Q: The target is an AsnC family transcriptional regulator from Paenibacillaceae.

Target sequence: MQIRMLHDRPYITLDSIDRKIIDELSINARLSYTELGKEVGLSRVAVQLRINALMEHGVIEQFTIAVNPDKAGLYIPAFFDVSVDPKHLDQVAEQLKSHIFITHLFQLTGSSKLHMHGQFEDMKEMEHYIRTKLYVLPGVLNVESQIIVNSYKNRMGIRPLIPDEERL

Starting nanobody, numbered sequentially along the chain: DVQLVESGGGLVQAGGSLGLSCAASGTNFRNNTFGWYRQAPGKQREMVATSYGDGDTEYADSAKGRFTISRDNAKNTVYLQMNSLKPEDTAVYYCNYLGYTPSLRSRGYWGQGTQVTVSS

Predicted structure:
Amino acid sequence: MQIRMLHDRPYITLDSIDRKIIDELSINARLSYTELGKEVGLSRVAVQLRINALMEHGVIEQFTIAVNPDKAGLYIPAFFDVSVDPKHLDQVAEQLKSHIFITHLFQLTGSSKLHMHGQFEDMKEMEHYIRTKLYVLPGVLNVESQIIVNSYKNRMGIRPLIPDEERL
Amino acid sequence: DVQLVESGGGLVQAGGSLGLSCAASGTNFRNNTFGWYRQAPGKQREMVATSYGDGDTEYADSAKGRFTISRDNAKNTVYLQMNSLKPEDTAVYYCNYLGYTPSLRSRGYWGQGTQVTVSS
Repeated sequence: MQIRMLHDRPYITLDSIDRKIIDELSINARLSYTELGKEVGLSRVAVQLRINALMEHGVIEQFTIAVNPDKAGLYIPAFFDVSVDPKHLDQVAEQLKSHIFITHLFQLTGSSKLHMHGQFEDMKEMEHYIRTKLYVLPGVLNVESQIIVNSYKNRMGIRPLIPDEERL
Repeated sequence: DVQLVESGGGLVQAGGSLGLSCAASGTNFRNNTFGWYRQAPGKQREMVATSYGDGDTEYADSAKGRFTISRDNAKNTVYLQMNSLKPEDTAVYYCNYLGYTPSLRSRGYWGQGTQVTVSS
């Protein structure tokens, strides 16, 4: 792993072993360092040092779990497009960050809009959220929502770093 | 498309009563959620009352016991009866409709607002 500066921001160059480690852990984060070393051709200690470095530099942000929201009682996954007065964009975004129903919040290119994802137990909870928490925010001009009816793919985090032809 | 027209605003003395109405067109009124909001000058917009499609209602703490939301499905109209009015109730009142498509996409629709002024 190498750290470089681009436009006064650090950026990291991952070697092929770092990329393999990330790809393997993205499939199964419960791999032991010994098992992972077998996959990437390193000793247990060498794997541990690489993972520690990846964590120290924020390449690996956290170890966590992927939970199926529907099986946890969150039956209503929804997308929101929130149109915002440009003068209030940062203030609205800061308020939305604190909302427990919201799992992702993005500013998109184009017009002054925030895109966010939410998870709700039922339609009544979602409607209550829209009516009492969104419609009352200063600077919110319009709220549109869409409910996800089918989830065909939901890859958590990062796409594979190793090209398919190298996996043959 | 959906249009909402409020009426019934005006000037009233403290302790008095006023009835607001909101006529909706361009929607299947039955089974949909309607609500009243208000915004006083220099203040954040707040929810006042909600009429859910299943018949449930919800009120802000400031409105409970004084205000009543109702609907008439035959007239496509939602009402807000306001009793025991206080100067703090002075605001522009807006009717809101939260509409759904068959694909469960939702959008909020708003009327132009009606002014309510409560004199002390």

A: All structures and binding changes here come from computer prediction, not laboratory measurement.

Q: What does G35E+R107Q do to the nanobody?

A: The predicted effect is strongly negative, and no reliable pose emerges. G35 in CDR1 lies beside target R131, where glutamate may not fit. R107 in CDR3 forms a salt bridge with target E144, which neutral glutamine cannot keep. Either mutation could be responsible.

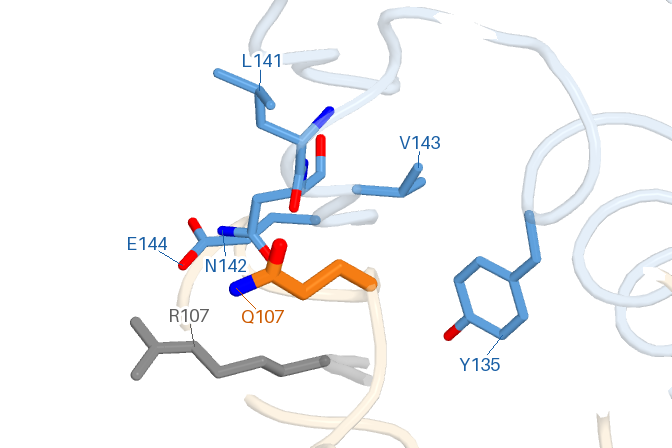
R107Q overlaid on the earlier pose near target E144, with the old side chain gray, the new one orange and target residues blue. These views use one predicted model apiece and draw its polar contacts as dashes; only those that persist from model to model count as bonds in the text.

Q: How about T33Q+G108W?

A: The modelled interaction gets much weaker. T33 in CDR1 hydrogen-bonds to target E127 and rests against R131, while G108 in CDR3 skims target Y135, N142 and V143. Both replacements are bigger, so crowding is plausible, though there is no dependable pose to check.

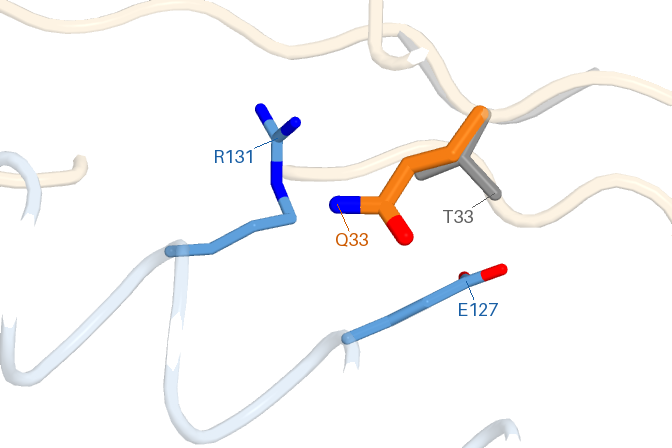
T33Q overlaid on the earlier pose, with target E127 and R131.

Q: And G35A+D56G+Y100N+S106T?

A: This candidate is inferior by the score, and its placement is uncertain. It removes the salt bridge from CDR2's D56 to target K124, and the Y100 ring in CDR3 that lies against target M123 and E127. It also adds methyl groups at position 35 and at S106, which bonds to target S145. Their effects cannot be separated.

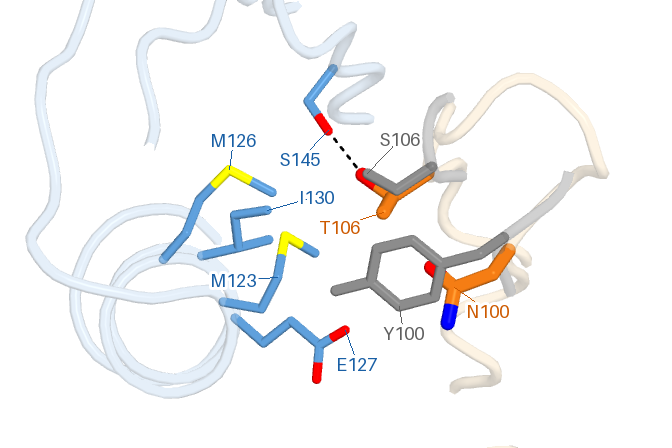
S106T and Y100N, with target M123, E127 and S145.

Q: What about Y52R+Y100E+L104F+S106D?

A: The predicted effect is very negative, with no trustworthy pose. Y100E puts a negative charge where tyrosine bonds to target E127, which could cause repulsion. However, S106D also alters the partner of target S145, L104F enlarges the residue against target I147, and Y52R brings a charge near target E127 and H128.

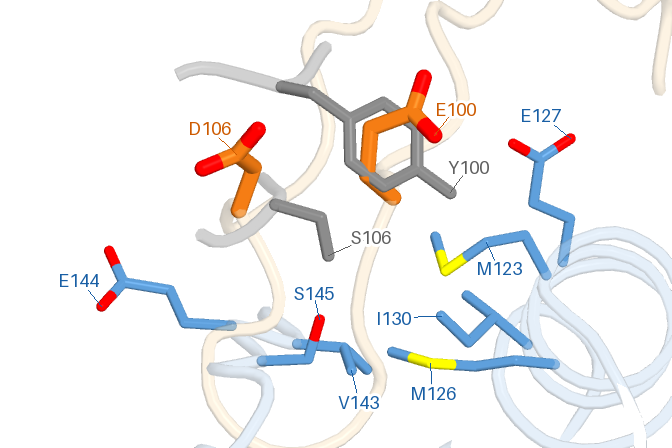
S106D and Y100E overlaid on the earlier pose, with target M123, E127 and S145.

Q: What happens with L104G?

A: The modelled interaction gets stronger, and this becomes the current lead. The CDR3 leucine's contact with target I147 disappears, as does that of binder Y100 with target M123, so contacts do not explain the gain. Glycine may let the loop adopt a more comfortable shape.

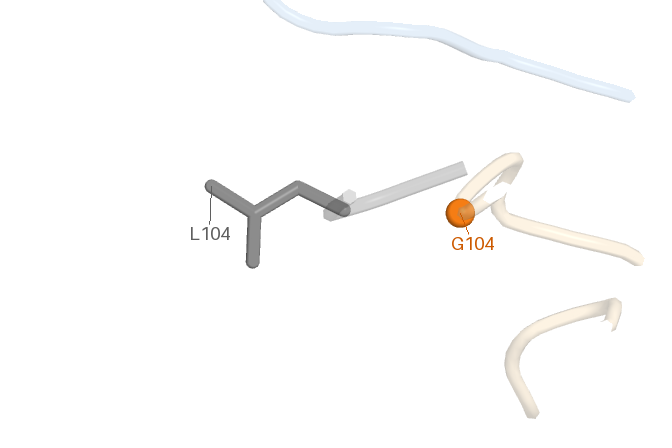
L104G with the old binder overlaid on the new pose and no target residue close enough to draw.

Q: What does L98F do to the current lead?

A: The predicted effect is neutral, so it is not kept. In CDR3, leucine touches target E127, while phenylalanine also reaches I130 and Y135. Binder Y52 gains a hydrogen bond to target R131, and Y100 regains target M123. These gains may be offset by the loss of binder T33's bond to E127 and D54's salt bridge to target K124.

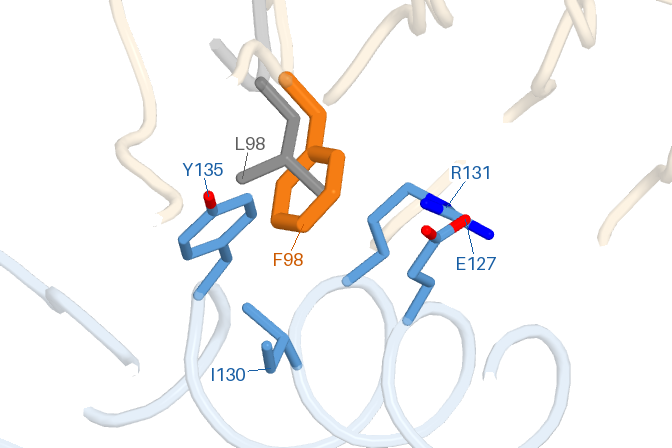
L98F, with target E127, I130, R131 and Y135.

Q: And F34V?

A: The candidate is about level by the score, and the current lead stays. Either side chain at this CDR1 position leaves only a glancing contact with target R131.

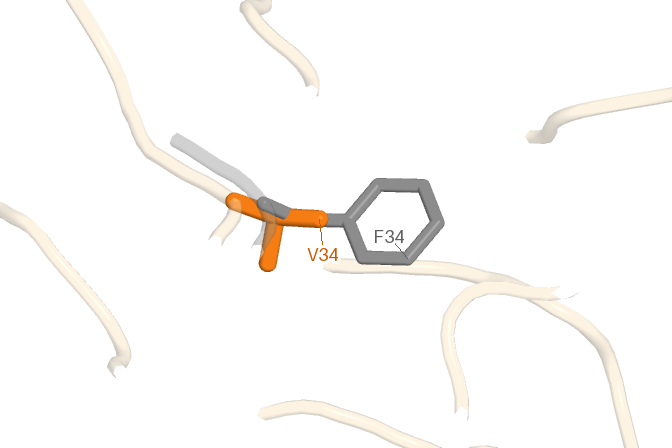
F34V, with no target residue close enough to draw.

Q: How does F34Y+T50I+D54E+L98N fare?

A: The modelled interaction gets weaker. In CDR2, I50 still touches target R131 but lacks threonine's hydrogen-bonding hydroxyl, and E54 loses the salt bridge to target K124 despite keeping its charge. Y34 makes no lasting contact. N98 bonds to target Y135, and binder G108 gains backbone bonds to target N142 and V143, but binder N96 loses its bond to R131 and S106 loses one to target S145. The losses seem to outweigh the gains.

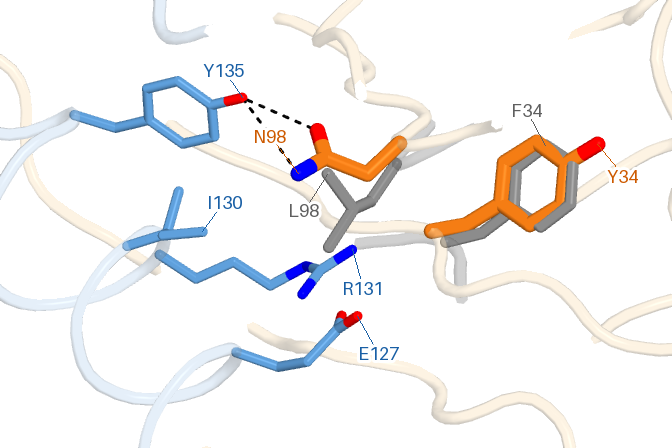
L98N and F34Y, with target E127, I130, R131 and Y135.

Q: What about Y97R?

A: It is far inferior by the score, with no reliable pose. Y97 in CDR3 has no lasting target contact, so the interface offers no direct explanation. The ring may support the nanobody's own structure.

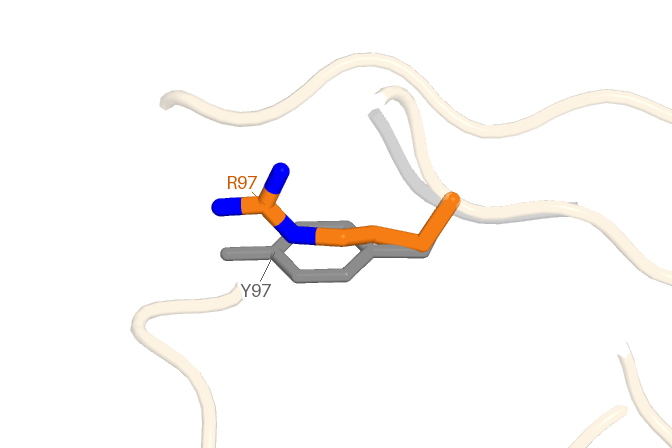
Y97R overlaid on the earlier pose, with no target residue close enough to draw.

Q: What comes of T33S+L98F?

A: The predicted effect is positive, and both mutations enter the current lead. S33 keeps the hydrogen bond to target E127 and adds one from its backbone to R131, while F98 lies against target E127 and I130. Binder Y52 settles against E127 and Y100 regains target M123, although T50 loses its bond to R131. Since L98F alone is neutral, the smaller serine probably matters, by itself or by accommodating the ring.

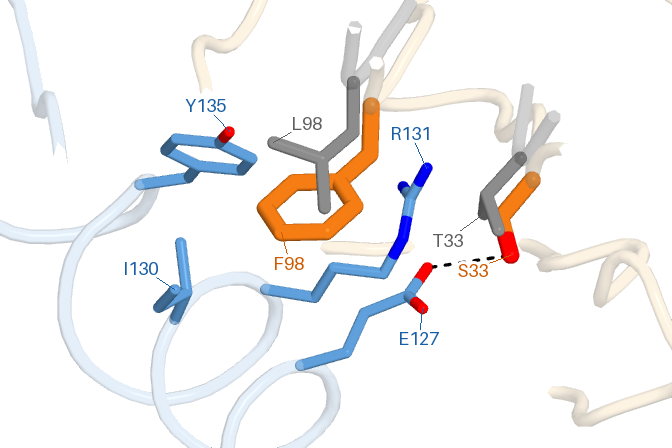
L98F and T33S, with target E127, I130, R131 and Y135.

Q: And N28I+F34V+E58V+Y100W?

A: This candidate is superior by the score and becomes the current lead. Where Y100 touches target M123, tryptophan's larger ring spans M123, M126 and I147, a good match for these hydrophobic residues. Binder S33 and Y52 gain contacts with target R131, while R105 loses a salt bridge to target D81. V58 gives up glutamate's bond to target H128, I28 makes no lasting contact, and V34 remains marginal. W100 is a plausible contributor, but no candidate isolates it.

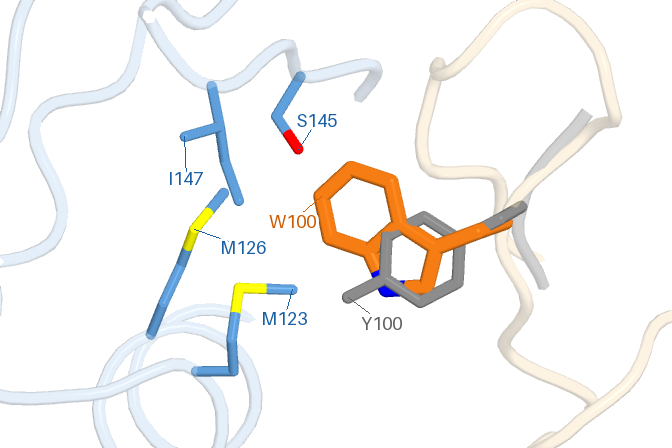
Y100W, with target M123, M126, S145 and I147.

Q: What does S33K+V34D+N96Y+G108M do?

A: The modelled interaction gets far weaker, leaving no dependable pose. Binder S33 and N96 both hydrogen-bond to target R131, so lysine could repel that arginine and tyrosine could crowd it. V34D adds a charge at a probably inward-facing position, and G108M adds bulk near target Y135. Any of these might contribute.

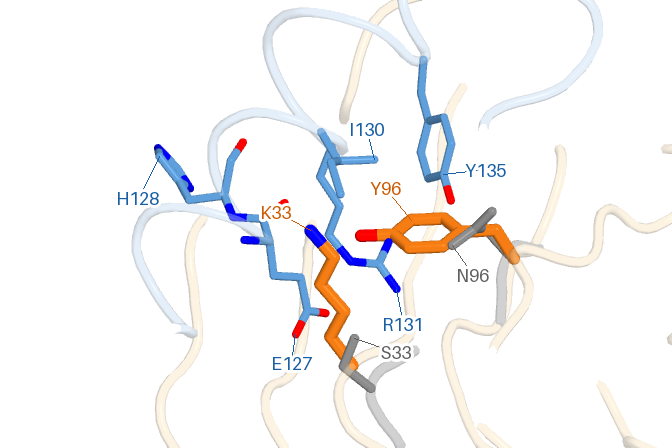
S33K and N96Y overlaid on the earlier pose, with target E127, R131 and Y135.

Q: How about G35S?

A: The predicted effect is negative. Serine adds a hydrogen bond to target R131, which glycine only grazes, but binder Y52 loses its contact with R131 and its bond to target H128. Even a small side chain here may disturb the fit around the arginine.

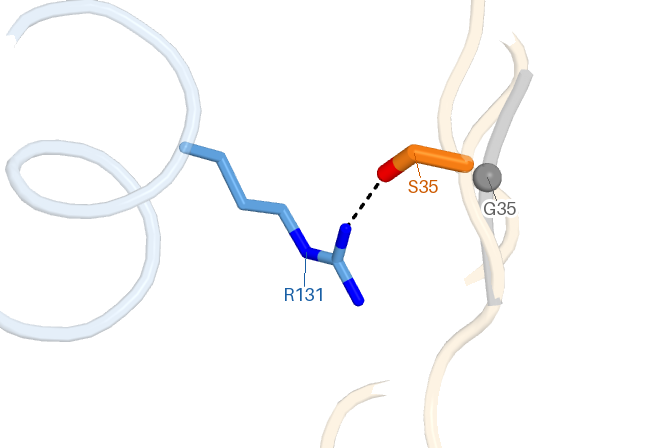
G35S, with target R131.

Q: And V34I+G104A?

A: It is inferior by the score. I34 remains marginal, and A104 gains a backbone hydrogen bond with target I147. However, binder R105 loses its bond to target Q146, and S106 loses one to the backbone of target S145. This fits a preference for glycine's flexibility at 104, though I34 could also contribute.

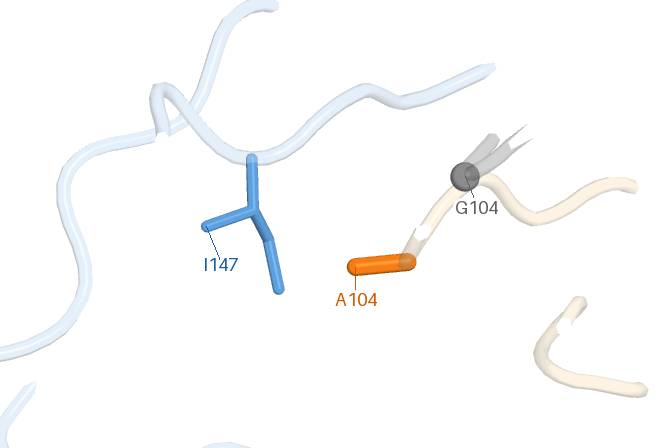
G104A with the old binder overlaid on the new pose, beside target I147.

Q: What about G35Y+T50S+Y52T+D56G?

A: The predicted effect is strongly negative, and the pose is unresolved. G35Y adds bulk beside target R131, and T50S trims a residue touching it. Y52T removes a ring that contacts target K124, E127, H128 and R131, while D56G removes a salt bridge to K124. No single cause can be picked out.

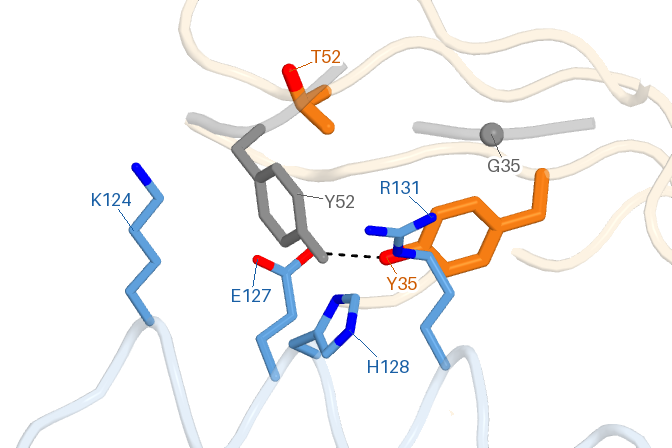
Y52T and G35Y, with target K124, E127, H128 and R131.

Q: What happens with Y52L?

A: The modelled interaction gets much weaker. Tyrosine lies against target K124, E127 and R131 and hydrogen-bonds to H128, whereas leucine only brushes E127 and R131. Binder S33 also loses a bond to R131. This stretch of helix appears to need tyrosine's broad ring and perhaps its hydroxyl, since a hydrophobic side chain alone falls short.

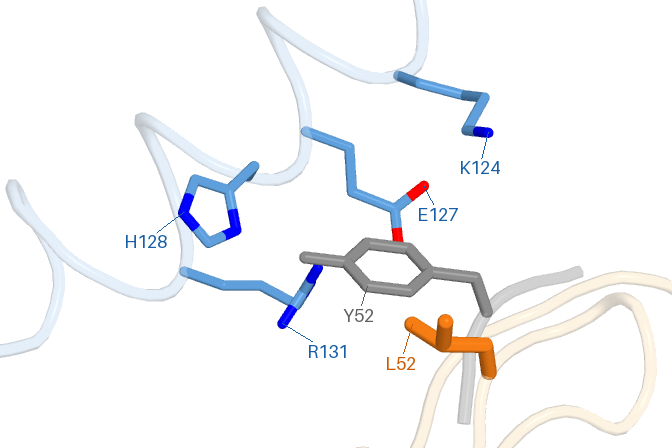
Y52L, with target K124, E127, H128 and R131.

Q: Which design is best overall?

A: The one carrying N28I+T33S+F34V+E58V+L98F+Y100W+L104G. It is far superior to the start by the score, and its predicted interface is moderately confident.

Final sequence: DVQLVESGGGLVQAGGSLGLSCAASGTIFRNNSVGWYRQAPGKQREMVATSYGDGDTVYADSAKGRFTISRDNAKNTVYLQMNSLKPEDTAVYYCNYFGWTPSGRSRGYWGQGTQVTVSS

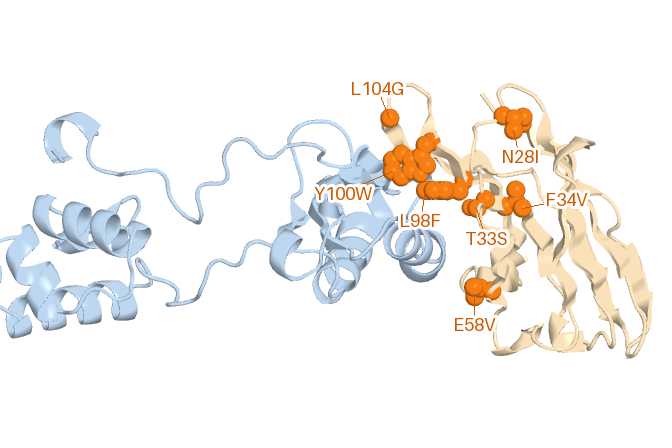
The final complex, with the target pale blue, the binder pale orange and the side chains that differ from the start as orange spheres.

Q: What does this target want from a binder?

A: The predictions favor a close fit around the target helix bearing E127 and R131, using small polar S33 and N96, aromatic Y52 and no side chain at binder position 35. They favor large rings at binder 98 and 100 against target I130, M123, M126 and I147, although those gains come only in combinations.

Binder D54 and D56 supply negative charge for target K124, while R105 and R107 supply positive charge for target E144. Binder S106 pairs with the target strand at S145, apparently helped by flexible G104. In the framework, Y37 and W110 cover target Y135, and Q44 bonds to the backbone of target V136.

The predictions argue against Y52L, Y97R and G35S and, less certainly, against bulk at binder 33, 96 or 108 and the loss of salt bridges. An added hydrogen bond is no sure gain when it costs neighboring contacts.